# Designing a minibinder for a Bacillales N-acetyltransferase

The target is an N-acetyltransferase from Bacillales.

Target sequence: MTDIVREATIQDLEQVWQLLKTRGATDSKELAEERILKVIASDDHYLLIAEYEDTIAGYAWAQNYGPHLRSGQMLFRFHDLFVYEQYRHKGIAASLLNSIIHWAKQSGASWLQWNANPTSSSFYYKLGYKSSPEEEEGFPFFELDFTADNK

Starting binder sequence: GARALIDEANDMEAQLFFRLADLRFLPDPSEEQSDLLRQIERLNRMYMDTMGAYAASGGKDVAGLRKGVKDLRKDFDAFAAEHDAFMSQ

Predicted structure:
């Protein structure tokens, strides 16, 4: 195991802020920390941090949106995946993603959806995920349909 | 200000997610469904371009953010009307 992936706690607040700042947060530290605390406290959010050699290396964030009113399908969304540049190519991003997928399955997800951009899409394709639609490079949608297994 | 624009863009992006869910669980594929899915991809691209450019400016280019959000709102509203009419069939 190259890392430890775990849920963020209130003690991680400063380090989560640094991850968000580096990724591209655009408002004040105080407002961002307020949102981070709400996410950490929420049962519907899953905020993970990755540690590599005792240092925080990255994070991922997903959300349970609950059931679609008309169909009852449990809609989950994977929002963010980020690893500091110096910790990339060590399997950390895959570990974070696998933990998000595991959490979604264990939480009863019917569907886990995420968006990609030109930089991130190659990562998901290399892991064997298929986009929808697969018509152009750019900003494809990715998804896992857990109901398709009928299991 | 910029916060309100960000909130509006994020709300539209969240609404795209729910409309994508509507289309993904339809029992039969159709040309209309495929066209709507393509429109969602294009709107998500507009969203990501707008938010990405704003972030790349270090949160400074509020005028660019405003224009991008305005363009996105216009195209999103047209899409939502078409999508909602299709789903009501």
């Amino acid at each position: 195991m190259t890392d430890i992936v775990r849920e963020a706690t209130i003690q991680d607040l400063e380090q989560v802020w640094q991850l968000l700042k580096t990724r591209g947060a655009t408002d004040s530290k105080e407002l961002a920390e307020e949102r981070i605390l709400k996410v950490i406290a929420s049962d519907d959010h899953y905020l993970l941090i990755a540690e590599y050699e005792d240092t925080i290396a990255g994070y991922a964030w997903a959300q349970n949106y609950g059931p679609h009113l008309r169909s009852g399908q449990m809609l989950f969304r994977f929002h963010d995946l980020f690893v500091y540049e110096q910790y990339r190519h060590k399997g950390i991003a895959a570990s974070l993603l696998n933990s998000i997928i595991h959490w979604a399955k264990q939480s009863g997800a019917s569907w886990l959806q995420w968006n990609a951009n030109p930089t991130s899409s190659s990562f998901y394709y290399k892991l064997g995920y298929k986009s929808s639609p697969e018509e152009e490079e750019g900003f494809p949608f990715f998804e896992l349909d857990f109901t398709a297994d009928n299991k | 200000g910029a916060r309100a624009l960000i909130d509006e863009a994020n709300d539209m992006e969240a609404q795209l997610f729910f409309r994508l869910a509507d289309l993904r669980f339809l029992p039969d594929p159709s040309e209309e469904q495929s066209d709507l899915l393509r429109q969602i991809e294009r709107l998500n691209r507009m969203y990501m371009d707008t938010m990405g450019a704003y972030a790349a400016s270090g949160g400074k280019d509020v005028a660019g953010l405003r224009k991008g959000v305005k363009d996105l709102r216009k195209d999103f509203d047209a899409f939502a009307a078409e999508h909602d009419a299709f789903m009501s069939q």

All structures and binding effects described here are computed predictions, not experimental measurements.

## Step 1: Aspartate 22 to glutamate

Can the variant with aspartate 22 changed to glutamate, in the binder's first helix, out-bind the starting design, our initial reference?

Result: No, it is predicted to tie. Both acids form a salt bridge with target Arg70, while the longer glutamate trades a hydrogen bond to target His68 for packing against it. The reference keeps Asp22.

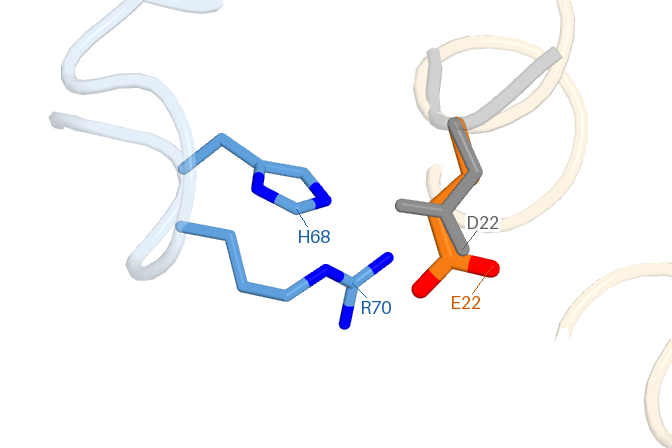
Aspartate 22 (old side chain, gray) to glutamate (new, orange), with target His68 and Arg70 in blue. These views use one predicted model apiece and draw its polar contacts as dashes; the text counts only contacts that most of the models share.

## Step 2: Arginine 45 to lysine

What verdict would you give arginine 45 to lysine, in the second helix?

Result: Neutral; predicted binding is flat. Lysine still rests against target Phe139 but loses the salt bridge to target Glu136, suggesting that this bridge adds little. Arg45 stays.

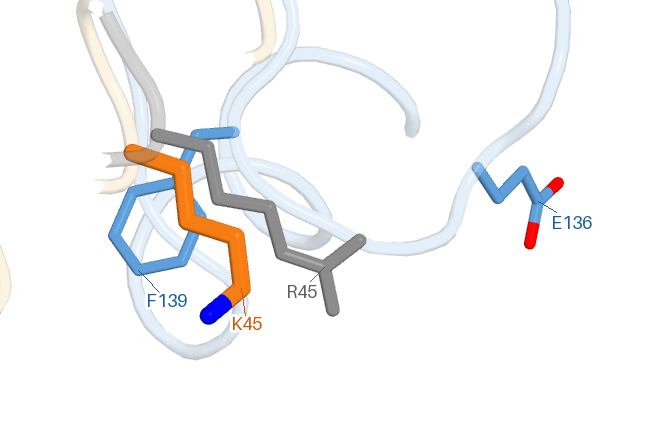
Arginine 45 to lysine, beside target Glu136 and Phe139.

## Step 3: Phenylalanine 17 to histidine

Is binding gained or reduced with phenylalanine 17 to histidine, in the first helix?

Result: Greatly reduced, the prediction says. Phenylalanine nestles among Tyr65, Leu75, Arg77, Trp111 and Gln113 on the target's strands, whereas the variant cannot be placed reliably. A smaller, more polar ring probably suits this largely hydrophobic patch poorly. Phe17 stays.

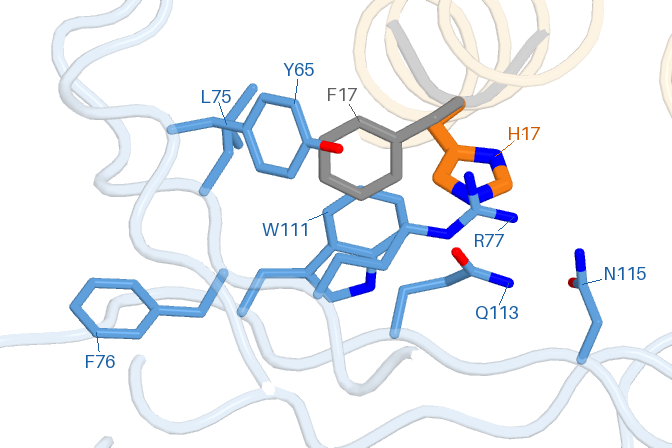
Phenylalanine 17 to histidine, laid onto the reference pose, with target Tyr65, Leu75, Arg77, Trp111 and Gln113.

## Step 4: Glutamate 31 to aspartate

After mutating glutamate 31 to aspartate in the second helix, how well does the binder bind?

Result: About as well as before, by prediction. Neither acid makes lasting contact with the target, and the charge is conserved. The reference stands.

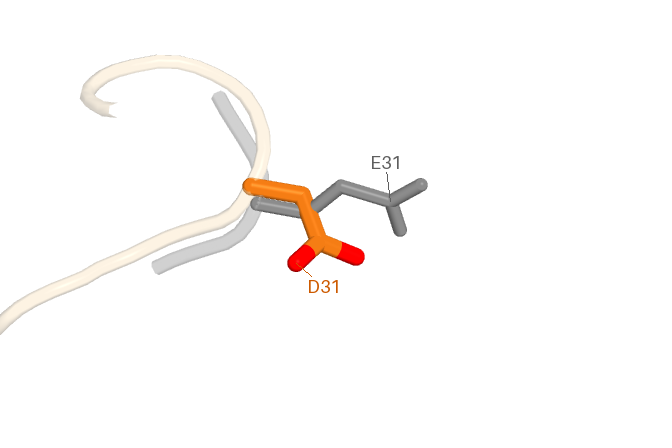
Glutamate 31 to aspartate, with no target residue close enough to draw.

## Step 5: Arginine 24 to tryptophan

What does arginine 24 to tryptophan, in the first helix, do to the strength of the complex?

Result: It sharply weakens the modelled complex. Arginine lies against target Glu143 and forms a salt bridge with it; with tryptophan, no dependable binding arrangement emerges. Lost charge and added bulk may both contribute. Arg24 stays.

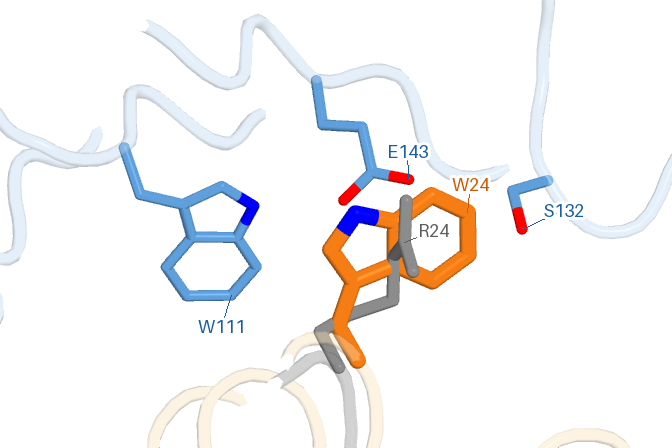
Arginine 24 to tryptophan, laid onto the reference pose, with target Trp111, Ser132 and Glu143.

## Step 6: Arginine 45 to phenylalanine

Can you say what arginine 45 to phenylalanine does to the interaction?

Result: Nothing notable; the predicted interaction holds. The ring gives up the salt bridge to target Glu136, keeps the contact with Phe139 and reaches Pro118, while binder Glu41 picks up target Pro140. New packing may offset the lost charge pair. The reference is unchanged.

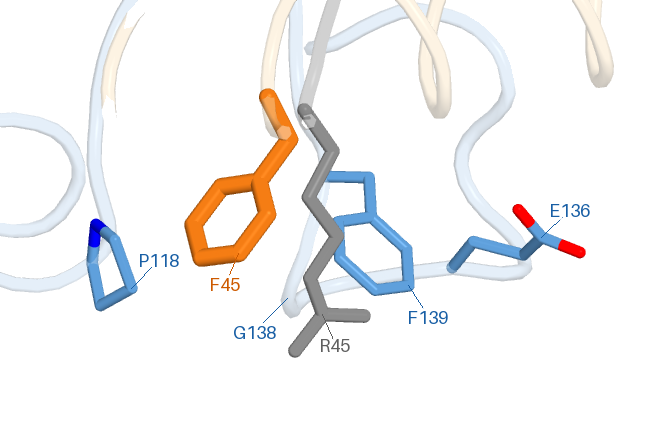
Arginine 45 to phenylalanine, with target Pro118, Glu136 and Phe139.

## Step 7: Glutamate 41 to alanine

Can the variant with glutamate 41 changed to alanine, in the second helix, out-bind the reference?

Result: Yes, by a large predicted margin. Glutamate sits against target Pro133 and Phe141, next to an acidic loop running from Glu134 to Glu137. Alanine contacts target Glu135 instead, and target Glu134 gains a salt bridge with binder Arg24 and packing with binder Leu37 and Arg38. A small, uncharged side chain probably relieves repulsion and lets the loop settle closer. This variant becomes the reference.

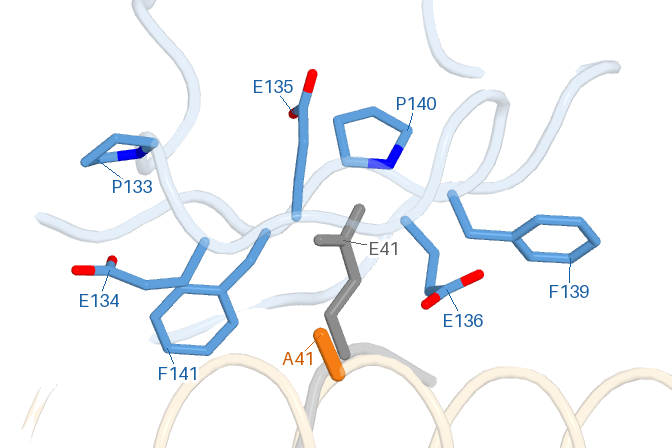
Glutamate 41 to alanine, with target Pro133, Glu134, Glu135, Glu136 and Phe141.

## Step 8: Tyrosine 54 to phenylalanine

How would you judge tyrosine 54 to phenylalanine, in the second helix?

Result: Neutral; computed binding is level. Either ring leans on target Thr26, so the hydroxyl seems dispensable. Added contacts from binder Arg24 to target Trp111 and binder Met48 to target Ala116 bring no clear benefit. Tyr54 stays.

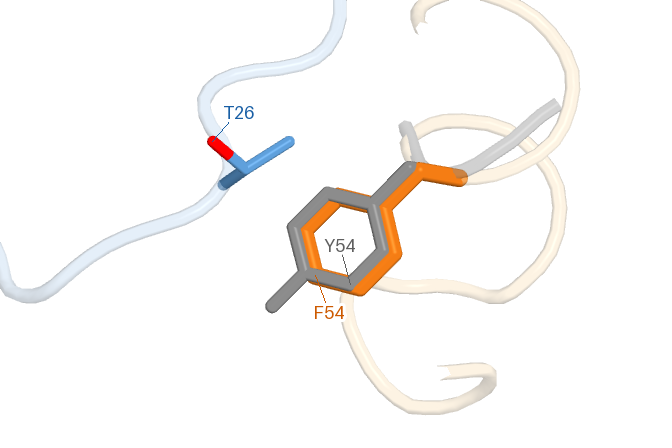
Tyrosine 54 to phenylalanine, beside target Thr26.

## Step 9: Serine 34 to arginine

Does binding rise or fall with serine 34 to arginine, in the second helix?

Result: Neither; it is predicted to be unchanged. A positive charge near the acidic loop might seem attractive, but arginine, like serine, only grazes target Glu134 and forms no salt bridge. Ser34 stays.

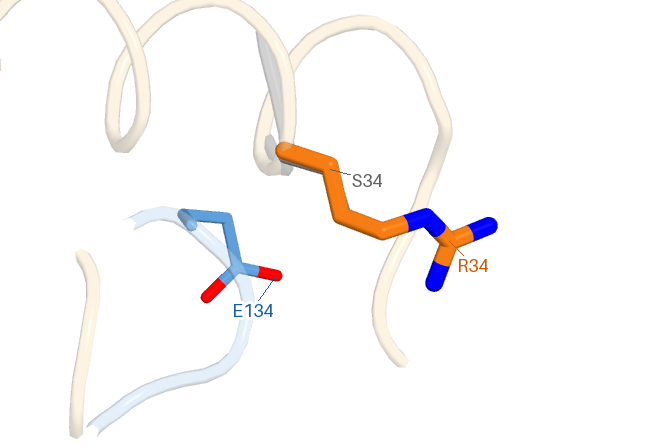
Serine 34 to arginine, beside target Glu134.

## Step 10: Leucine 20 to arginine

After mutating leucine 20 to arginine in the first helix, how well does the binder bind?

Result: It is expected to bind about as well as before. Leucine touches target Trp111, Gln113 and Phe141. Arginine keeps both aromatic contacts, hydrogen-bonds to target Ser132 and forms a salt bridge with Glu143. However, binder Arg24 loses target Ser132 and Glu134 while gaining Trp111 and Asp145, so the exchanges may cancel. Leu20 stays.

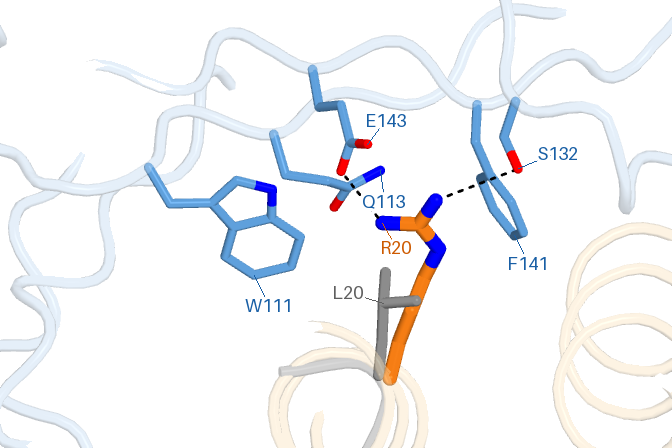
Leucine 20 to arginine, with target Trp111, Gln113, Ser132, Phe141 and Glu143.

## Step 11: Alanine 14 to threonine

What does alanine 14 to threonine, in the first helix, do to the strength of the complex?

Result: It strengthens the modelled complex. Alanine has no consistent target contact, while threonine brushes target Tyr65. Binder Phe17 also gains target Phe76, and binder Met48 regains target Asn115. Since threonine's own contact is so light, the benefit may be indirect. Thr14 joins Ala41 in the reference.

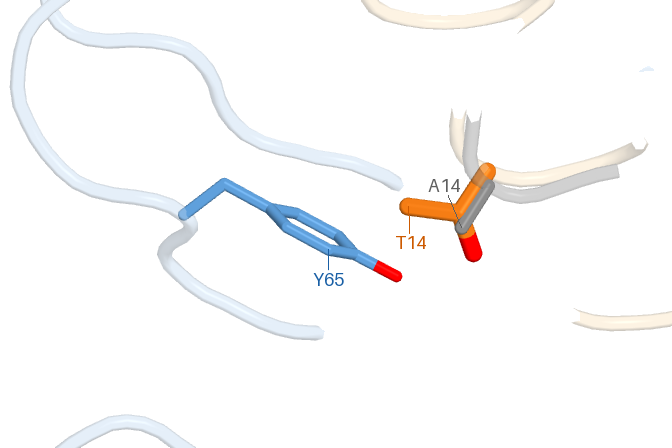
Alanine 14 to threonine, beside target Tyr65.

## Step 12: Arginine 45 to lysine

With Thr14 and Ala41 in place, what does arginine 45 to lysine do to the interaction?

Result: Nothing notable; the computed interaction holds. Both long, positive side chains lie along target Glu136 and Phe139 and appear interchangeable here. Arg45 stays.

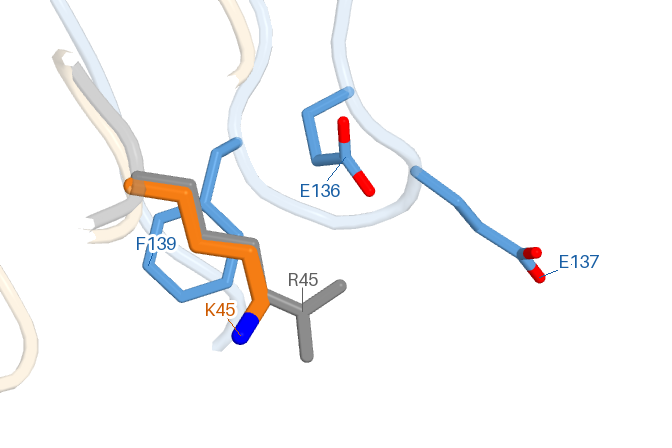
Arginine 45 to lysine, with target Glu136, Glu137 and Phe139.

## Step 13: Arginine 24 to asparagine

Can the variant with arginine 24 changed to asparagine out-bind the reference?

Result: No, it is predicted to fall far short. Arginine forms salt bridges with target Glu134 and Glu143, hydrogen-bonds to Ser132 and rests on Trp111. Asparagine keeps only the Trp111 contact. The binder shifts, and its Leu37, Arg38 and Ala41 lose their packing against the acidic loop. Since both a bulky and a small neutral replacement fare badly, positive charge with long reach probably matters here. Arg24 stays.

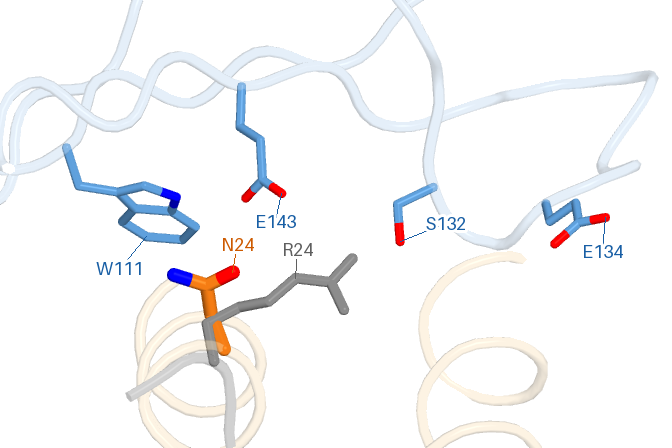
Arginine 24 to asparagine, with target Trp111, Ser132, Glu134 and Glu143.

## Step 14: Leucine 37 to isoleucine

What verdict would you give leucine 37 to isoleucine, in the second helix?

Result: Favorable; predicted binding goes up. Isoleucine keeps leucine's contact with target Glu134 and adds Phe141, perhaps because its branching fits this spot better. The gain comes even though binder Ile40 loses target Phe141, and binder Asn44 loses its hydrogen bond and packing with target Asn115. Ile37 enters the reference.

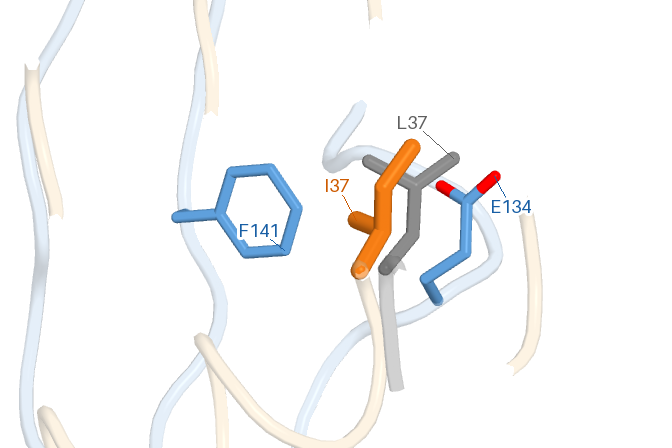
Leucine 37 to isoleucine, with target Glu134 and Phe141.

## Step 15: Arginine 45 to lysine

With Ile37 added, is binding gained or reduced by arginine 45 to lysine?

Result: Neither; modelled binding is unchanged. Lysine preserves the packing against target Glu136 and Phe139 but lacks arginine's salt bridge to Glu136, which again looks optional. The reference stands.

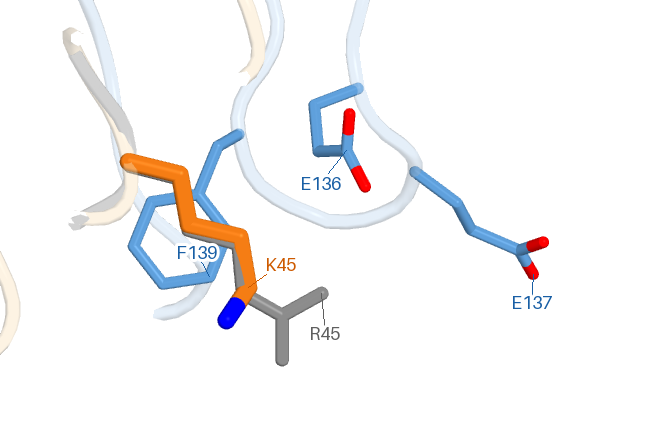
Arginine 45 to lysine, beside target Glu136, Glu137 and Phe139.

## Step 16: Isoleucine 6 to valine

After mutating isoleucine 6 to valine in the first helix, how well does the binder bind?

Result: Much as before, according to the prediction. Isoleucine only skims target Thr26, so the shorter valine, with no persistent contact, probably has little to lose. Ile6 stays.

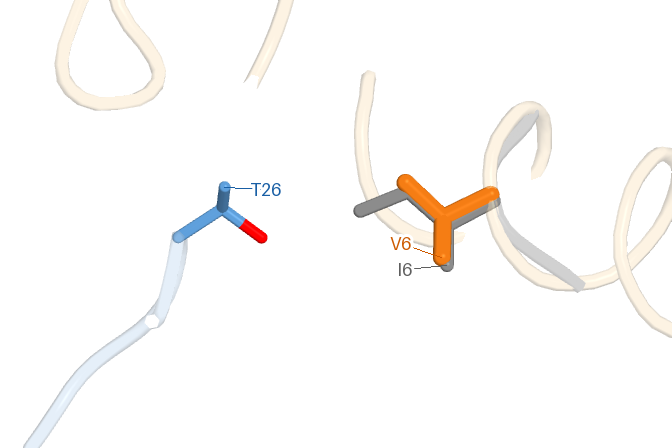
Isoleucine 6 to valine, near target Thr26.

## Step 17: Aspartate 49 to leucine

What does aspartate 49 to leucine, in the second helix, do to the strength of the complex?

Result: Nothing notable is predicted. Leucine turns a glancing contact with target Phe139 into fuller packing, while binder Arg45 loses its salt bridge to target Glu136. Extra hydrophobic contact here seems to offer little. Asp49 stays.

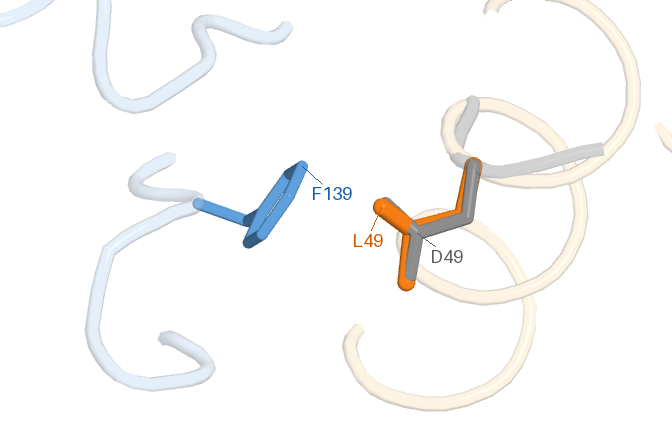
Aspartate 49 to leucine, beside target Phe139.

## Step 18: Asparagine 44 to aspartate

Can you say what asparagine 44 to aspartate, in the second helix, does to the interaction?

Result: Very little; the predicted interaction holds. Asparagine has already lost its hydrogen bond to target Asn115, and both side chains make only faint contact there. Asn44 stays.

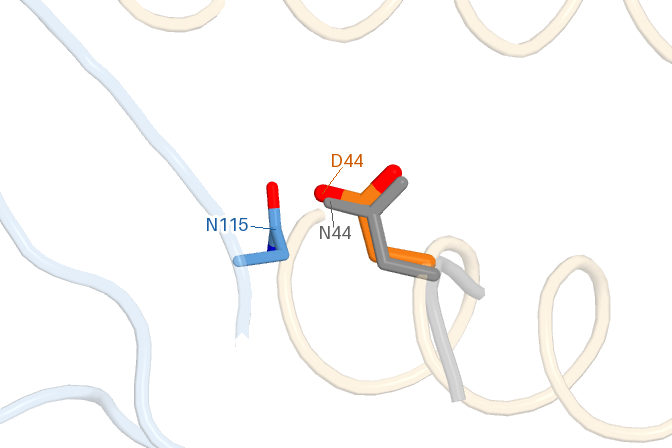
Asparagine 44 to aspartate, beside target Asn115.

## What this target wants from a binder

The best design overall combines alanine 14 to threonine, leucine 37 to isoleucine and glutamate 41 to alanine. It is predicted to bind far better than the start, with a confidently modelled interface.

Final binder sequence: GARALIDEANDMETQLFFRLADLRFLPDPSEEQSDLIRQIARLNRMYMDTMGAYAASGGKDVAGLRKGVKDLRKDFDAFAAEHDAFMSQ

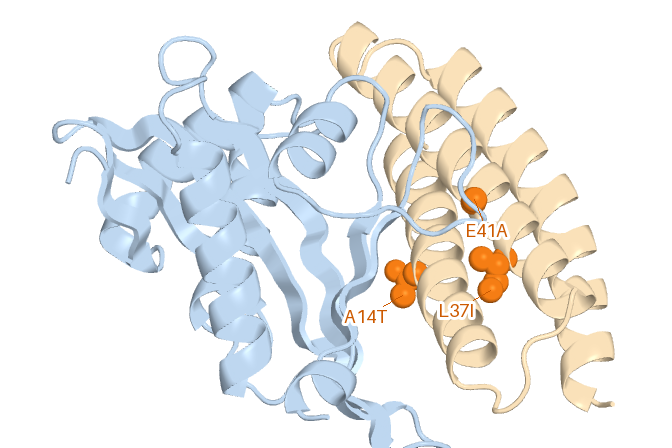
The final complex, with the target pale blue, the binder pale orange and the side chains that differ from the start as orange spheres.

On the binder's first helix, the predictions favor a hydrophobic face of Phe17, Phe18, Leu20, Ala21 and Phe25 covering the target's strands around Tyr65, Leu75 and Trp111. Position 17 prefers phenylalanine to histidine, position 14 prefers threonine to alanine, and position 20 tolerates arginine. Salt bridges border this face: binder Glu13 with target Arg77, binder Asp22 with target Arg70, and binder Arg24 with target Glu134 and Glu143.

On the second helix, they favor a small, neutral side chain at position 41 beside the target's acidic loop, and isoleucine at 37 against target Glu134 and Phe141. Binder positions 6, 22, 31, 34, 44, 45, 49 and 54 accept the mutations tried without clear predicted gain. The choices to avoid are histidine at 17, neutral replacements for Arg24, and glutamate at 41, where the target is already rich in negative charge.